Biochemist: The target is the Fe2+/Zn2+ uptake regulation protein from Eubacteriales, or possibly one domain of it: MGRKEYKTKSRKLILQYLIEEKEHTVSISDILDFLKEQEELVNVSTIYRYLDKLVSEGKVMKYQNEEGKKAVFQYIEEENTCHQHLHMQCVKCGRVIHLNCGFMEEIKAHMMEHHRFRLQCHNSILYGICSECEEK

The starting minibinder is: SNEREFLEEVMRNNFMRQAYLQLLPQILPQILEQGAERGFSEETVRRIKEDMKFFMAEKFLEEFKKQNQ

Predicted complex (target, then binder):
Amino acid sequence: MGRKEYKTKSRKLILQYLIEEKEHTVSISDILDFLKEQEELVNVSTIYRYLDKLVSEGKVMKYQNEEGKKAVFQYIEEENTCHQHLHMQCVKCGRVIHLNCGFMEEIKAHMMEHHRFRLQCHNSILYGICSECEEK
Amino acid sequence: SNEREFLEEVMRNNFMRQAYLQLLPQILPQILEQGAERGFSEETVRRIKEDMKFFMAEKFLEEFKKQNQ
């Protein structure tokens, strides 16, 4: 088995996993665990390299964890072209709730227009308990 | 005014309140820093912060109503 075929298989599996988990953020550890289940041993640096490529292509969004120590990743569907995303993750069920990216752009525009303030916001994950989990 | 009512509505809902309060640490320090750079008084900075908070609350409610959840 050639190196190109092996590298291509792992990349297909990583992308497949990201698409299947598109409603959640995933960590490097999550990807490693998935690849172990698929009997595909891949170096962490190789996974990071591919994720960075997907981020640069606009196919995956990279976020900092709330602790600011680890990066997490989420697949971007092609119809979603906004790069400033605000997401909330439920600490009980793990579901990521997507807030419209235009929301933050309106706030930034308002502050520039009315006060000449230039706001910068990073994509962030907010944590809380979603409505469904509160009802239970 | 209606602006105050928007903020009060956001604060009454646990889910909205949690999200709203986590956004502020990304924004408020920038307003303080830019206000200081321009030599704005504390009162002027306070009014700008209030305007931002009320506007953000209005847009936050609009976003949640669109999602219907």

Structural biologist: All the structures and binding changes here are computed predictions, unconfirmed by measurement.

Biochemist: The first design makes F15S and I31N in binder helix 2. F15 rests against the target's M88, I97, I129 and C130, and I31 against its M111 and F117. Better binder, worse or equivalent?

Structural biologist: Predicted to be far worse, with no reliable pose. Both mutations put polar groups against largely hydrophobic surfaces, and either could be responsible.

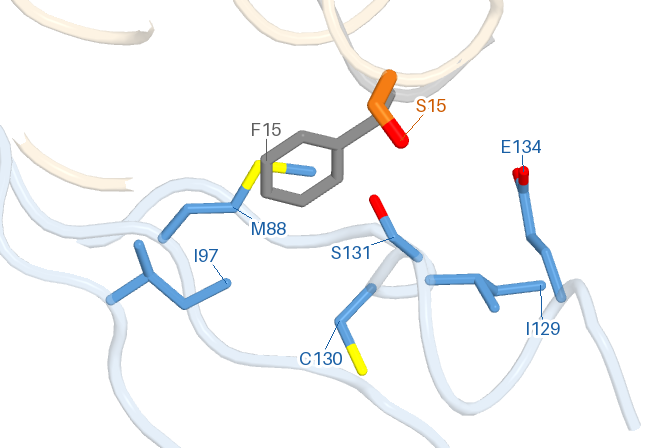
F15S laid onto the earlier pose near target M88, I97, I129 and C130, with the old side chain gray, the new one orange and target residues blue. Each close-up shows one of several predicted models, with close polar atoms joined by dashes; the text goes by what most predictions agree on, which may be fewer bonds.

Biochemist: In helix 3, D51 hydrogen-bonds to the target's H110 and H115, and Q67 to its H98 backbone. My colleague thinks D51A with Q67K binds more poorly than the running best, still the starting design. Is that true?

Structural biologist: The prediction agrees: far more poorly, without a dependable pose. Alanine cannot hydrogen-bond to those histidines, a plausible cause, though Q67K may contribute.

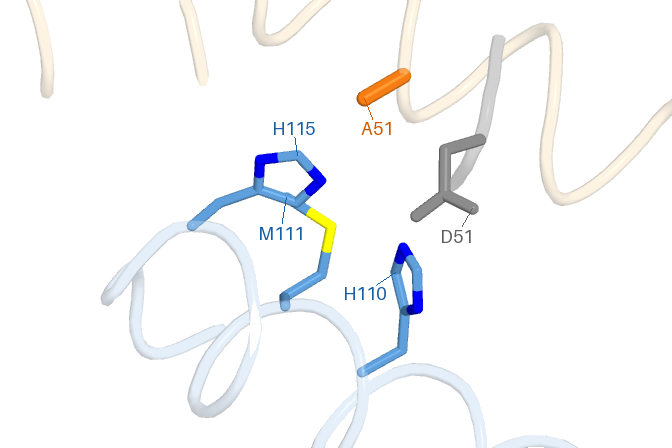
D51A near target H110, M111 and H115.

Biochemist: Say whether F15M alone, at the target's M88 and I97 patch, hurts or helps.

Structural biologist: Neither, by prediction, so the running best stays. Methionine gives up the target's I97 but reaches Q89, C90 and G128. A flexible hydrophobic chain apparently can stand in for the ring.

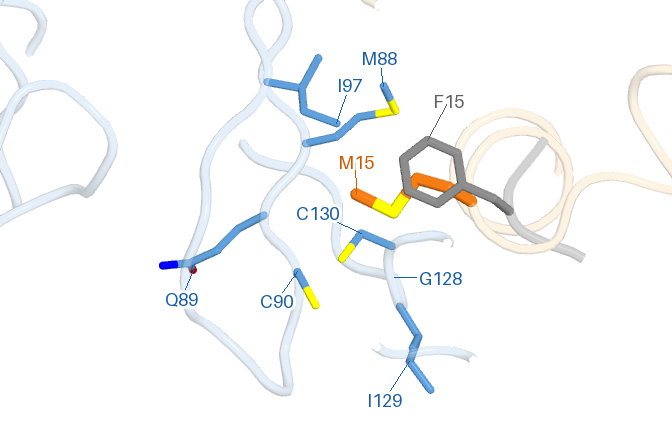
F15M near target M88, Q89, C90, I97 and I129.

Biochemist: In helix 2, N14 touches the target's E134, L23 lies against its L86, F103 and L126, and Q26 grazes its Q120 to H122. Does combining N14K, L23H and Q26R reduce binding?

Structural biologist: Yes, predicted binding falls sharply, and no convincing pose emerges. I suspect polar histidine suits that hydrophobic patch poorly, but its effect isn't isolated.

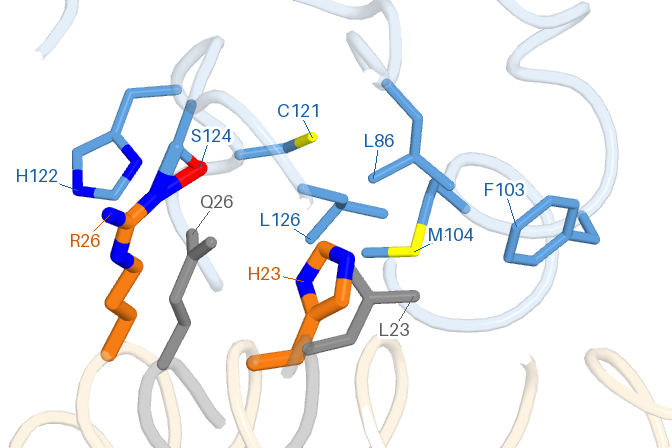
L23H and Q26R near target L86, F103, C121, H122 and L126.

Biochemist: A19, in helix 2, only brushes the target's M88 and L126. True or false: A19G would favor binding.

Structural biologist: True in the prediction, and it becomes the running best. Glycine also makes little contact, but the binder's F15 gains the target's Q89 and C90, and its F60 gains M88. Removing the methyl may let the surrounding side chains settle better.

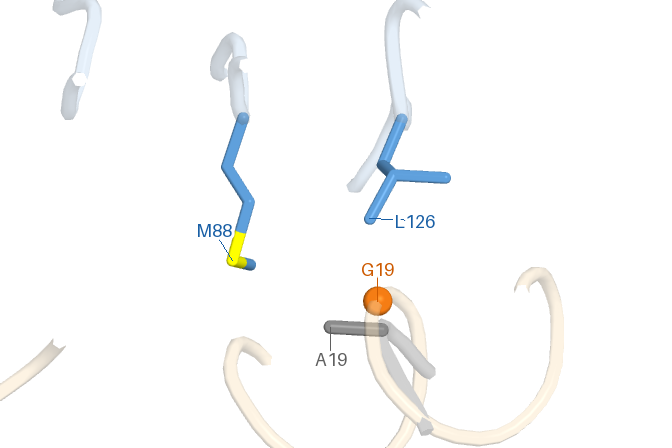
A19G near target M88 and L126.

Biochemist: M56, in helix 3, sits against the target's I107. Evaluate M56I: better, worse or equivalent?

Structural biologist: A worse binder, as modelled. Isoleucine keeps I107, but the binder's L23 loses the target's L126, and D51 packs less against H110. A stiffer, beta-branched side chain may disturb the fit nearby.

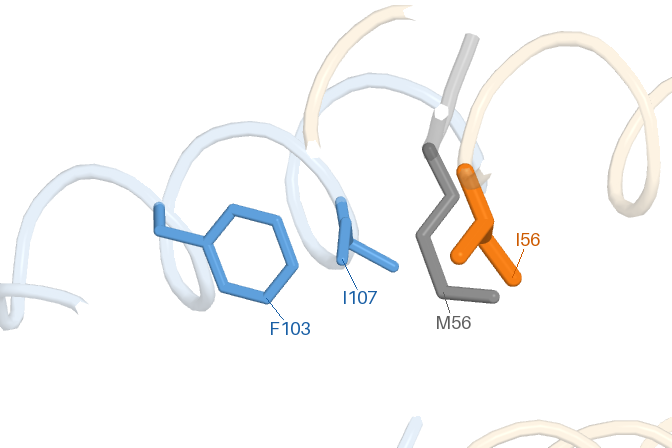
M56I near target F103 and I107.

Biochemist: Next come N14P, F15M and E37R, all in helix 2. N14 now hydrogen-bonds to the target's E134, F15 covers the patch around M88, and E37 has no lasting contact. Is my colleague right to expect poorer binding?

Structural biologist: Yes, it is predicted to be weaker. Proline loses the hydrogen bond, methionine misses the target's I97 and I129, and arginine finds no steady partner. Since F15M was neutral earlier, proline is my tentative suspect.

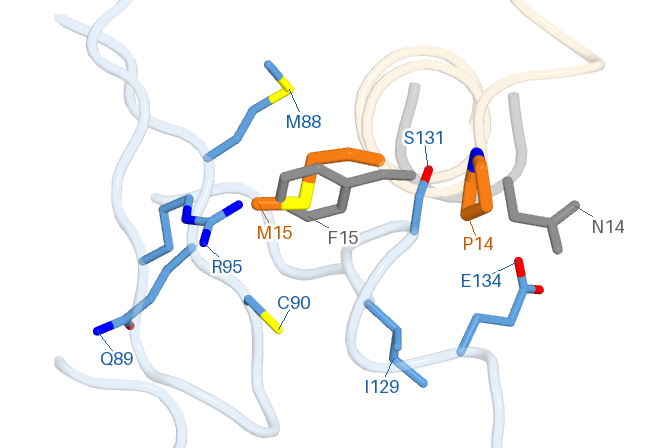
F15M and N14P near target M88, C90, I129 and E134.

Biochemist: F15 occupies that same patch, M16 skims the target's M88, and K59, in helix 3, touches its F103 and forms a salt bridge with E106. Do F15Y, M16F and K59N together hurt or help?

Structural biologist: They hurt greatly in the prediction, leaving no trustworthy pose. The added bulk could crowd the patch, and asparagine cannot form the salt bridge. I can't separate those effects.

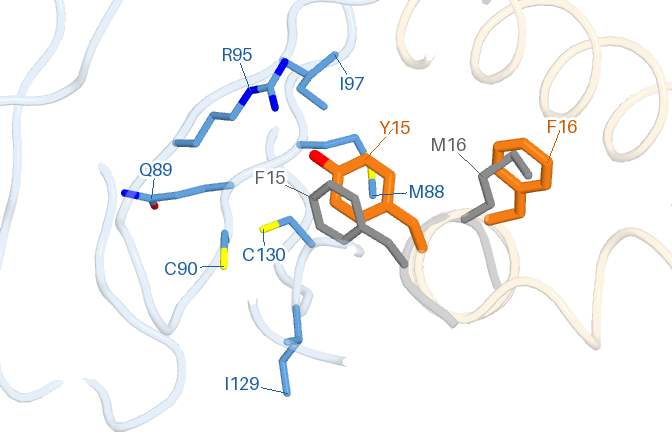
F15Y and M16F near target M88, C90, I97 and I129.

Biochemist: Q18, in helix 2, contacts the target's G128, and the loop residue F40 its F117. Q67 lies against I97 and H98, hydrogen-bonding to the H98 backbone. Do Q18S, F40L and Q67L reduce binding?

Structural biologist: No, predicted binding increases, and all three carry forward. Serine hardly touches the target, L40 keeps F117, and L67 keeps I97 without the hydrogen bond. The binder's L23 trades the target's F103 for N123, and Q26 gains C121. Leucine may suit hydrophobic I97, but no mutation can claim the credit alone.

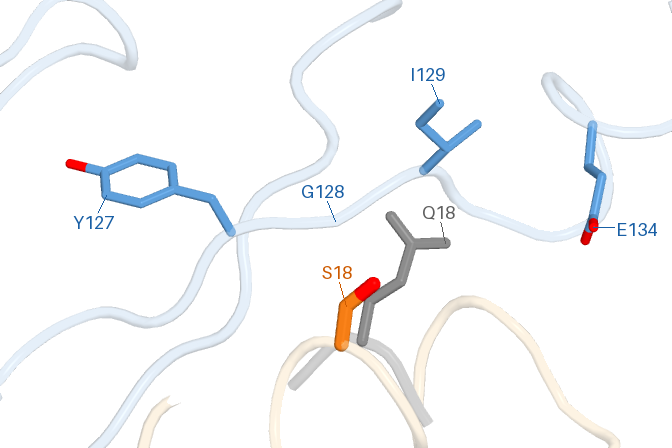
Q18S near target Y127, G128 and I129.

Biochemist: N14 still touches the target's E134. True or false: N14P by itself would favor binding.

Structural biologist: False; it is expected to disfavor binding. Proline still touches E134, so the contacts explain little. Lacking a backbone amide hydrogen, it may distort helix 2, which would also fit the earlier design containing it.

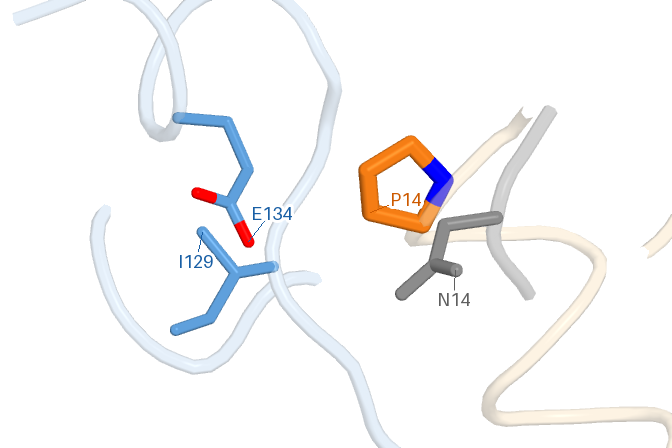
N14P near target I129 and E134.

Biochemist: G19 only grazes the target's M88 and L126. Evaluate the reversal, G19A: better, worse or equivalent?

Structural biologist: Predicted to be worse. Alanine packs against both, but the binder's L23, Q26 and F64 lose the target's N123, C121 and M88, respectively. Both directions of this swap suggest that even a methyl compromises the fit elsewhere.

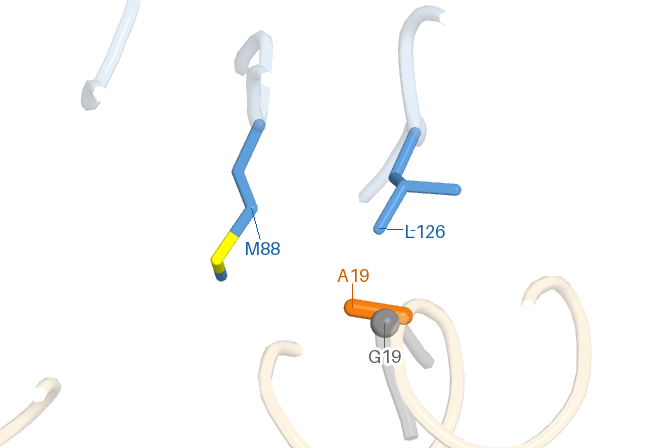
G19A near target M88 and L126.

Biochemist: G35, in helix 2, just brushes the target's F117, and F64, in helix 3, rests on its M88. My colleague expects G35D with F64L to bind more poorly. Your opinion?

Structural biologist: Far more poorly, by prediction, with no credible pose. Aspartate adds bulk and charge beside an aromatic ring, which could be costly, though this pair alone can't assign blame.

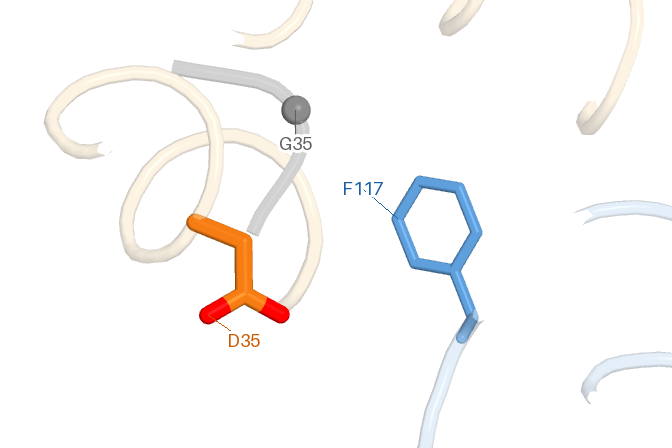
G35D laid onto the earlier pose near target F117.

Biochemist: F15 spans the target's M88 patch, and I48, in helix 3, touches its H115 and F117. Say whether F15M with I48V hurts or helps.

Structural biologist: It is predicted to help, giving a new running best. Valine keeps both partners, while methionine drops the target's C90 and I97. The binder's K59 regains packing against the target's E106, and I31 loses M111. These contacts don't clearly explain the gain, and I48V is never tried alone.

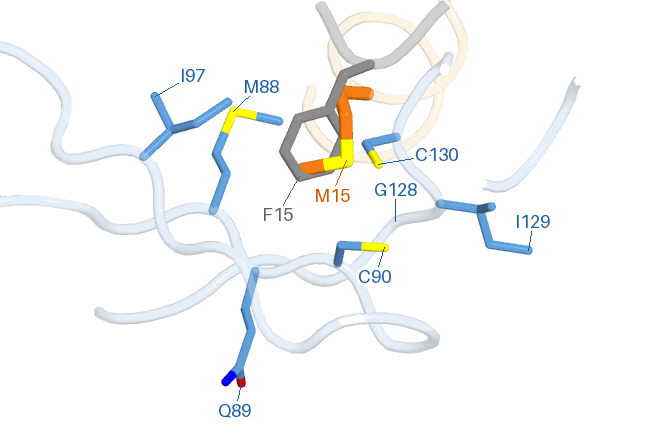
F15M near target M88, Q89, G128, I129 and C130.

Biochemist: F64 now touches the target's M88 and I97. Does F64L alone reduce binding?

Structural biologist: No, computed binding improves, and we keep it. Leucine makes no steady target contact, but the binder's M15 gains C90 and I97, and M16 gains M88. Removing the ring may make room for the methionines. This also points toward G35D in the earlier pair, although the background differed.

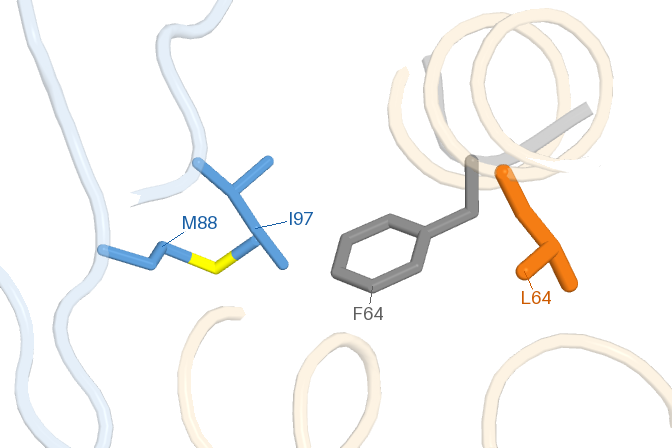
F64L near target M88 and I97.

Biochemist: M16 lies against the target's M88, and L23 against its M104 and L126. E63, in helix 3, touches L99 and F103 and hydrogen-bonds to N100. True or false: M16R, L23S and E63A would favor binding.

Structural biologist: False; predicted binding is far weaker, with no reliable pose. Hydrophobic side chains turn charged or polar, and alanine cannot make glutamate's hydrogen bonds. Any of these could matter.

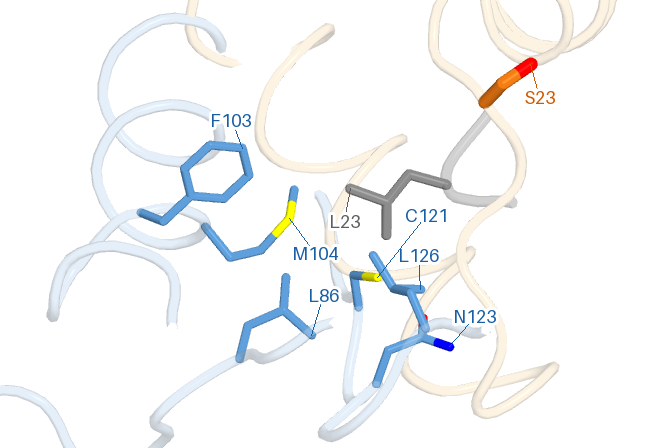
L23S laid onto the earlier pose near target L86, F103, M104 and L126.

Biochemist: Q34, in helix 2, rests on the target's F117 and hydrogen-bonds to its R118 backbone. Evaluate Q34K: better, worse or equivalent?

Structural biologist: Far worse, as modelled. Lysine keeps F117 but loses the hydrogen bond, while the binder's Q26 and I27 lose the target's C121 and M104. Glutamine's amide probably anchors this stretch, and a positive charge may be unwelcome near the target's R116 and R118.

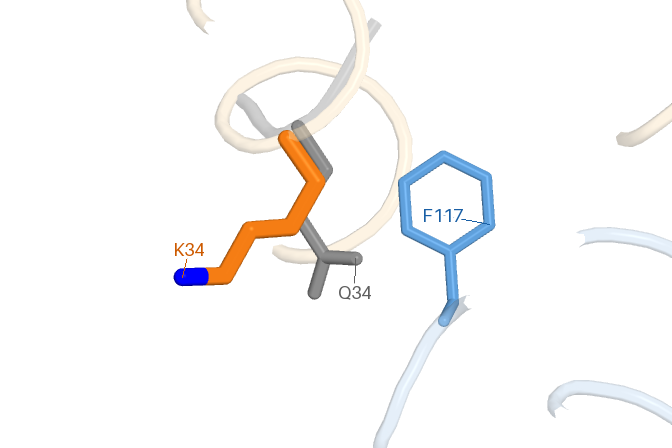
Q34K near target F117, with the old binder laid onto the new pose.

Biochemist: Which design is best overall?

Structural biologist: The one carrying F15M, Q18S, A19G, F40L, I48V, F64L and Q67L. It has a confidently modelled interface and is predicted to bind far better than the start: SNEREFLEEVMRNNMMRSGYLQLLPQILPQILEQGAERGLSEETVRRVKEDMKFFMAEKFLEELKKLNQ

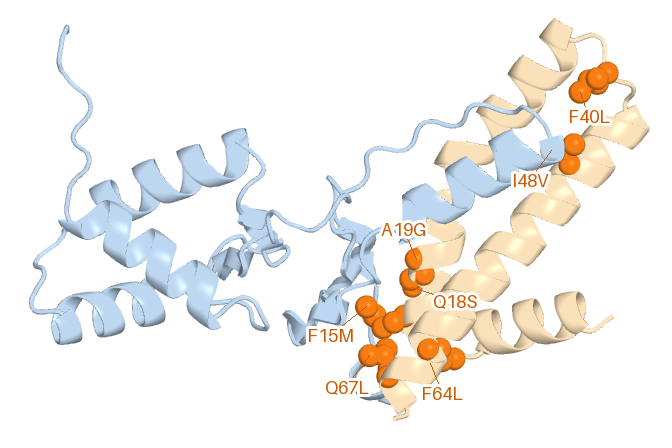
The whole final complex, with the target pale blue, the binder pale orange and side chains that differ from the start as orange spheres.

Biochemist: What does this target want from a binder?

Structural biologist: The predictions favor hydrophobic side chains along helices 2 and 3. Binder position 15 takes methionine or phenylalanine against the target's M88, C90 and I97. L23 and I27 cover its M104, L119 and L126, while I31, L40 and V48 surround its F117. M52, F55, M56 and F60 line the target helix bearing F103, I107 and M111. Some positions favor less bulk: glycine at 19 and, alongside M15, leucine at 64.

Polar anchors complete the modelled interface. The binder's Q22, Q30, Q34 and R38 hydrogen-bond to target backbone, D51 to H110 and H115, and E63 to N100, while K59 pairs with E106. Of these, only Q34 is changed in isolation.

The predictions argue against proline at 14, alanine at 19, isoleucine at 56 and lysine at 34. Less certainly, because the mutations come in groups, they disfavor strongly polar or charged replacements at 15, 16, 23, 31 and 35, and losing the anchors at 51, 59 and 63.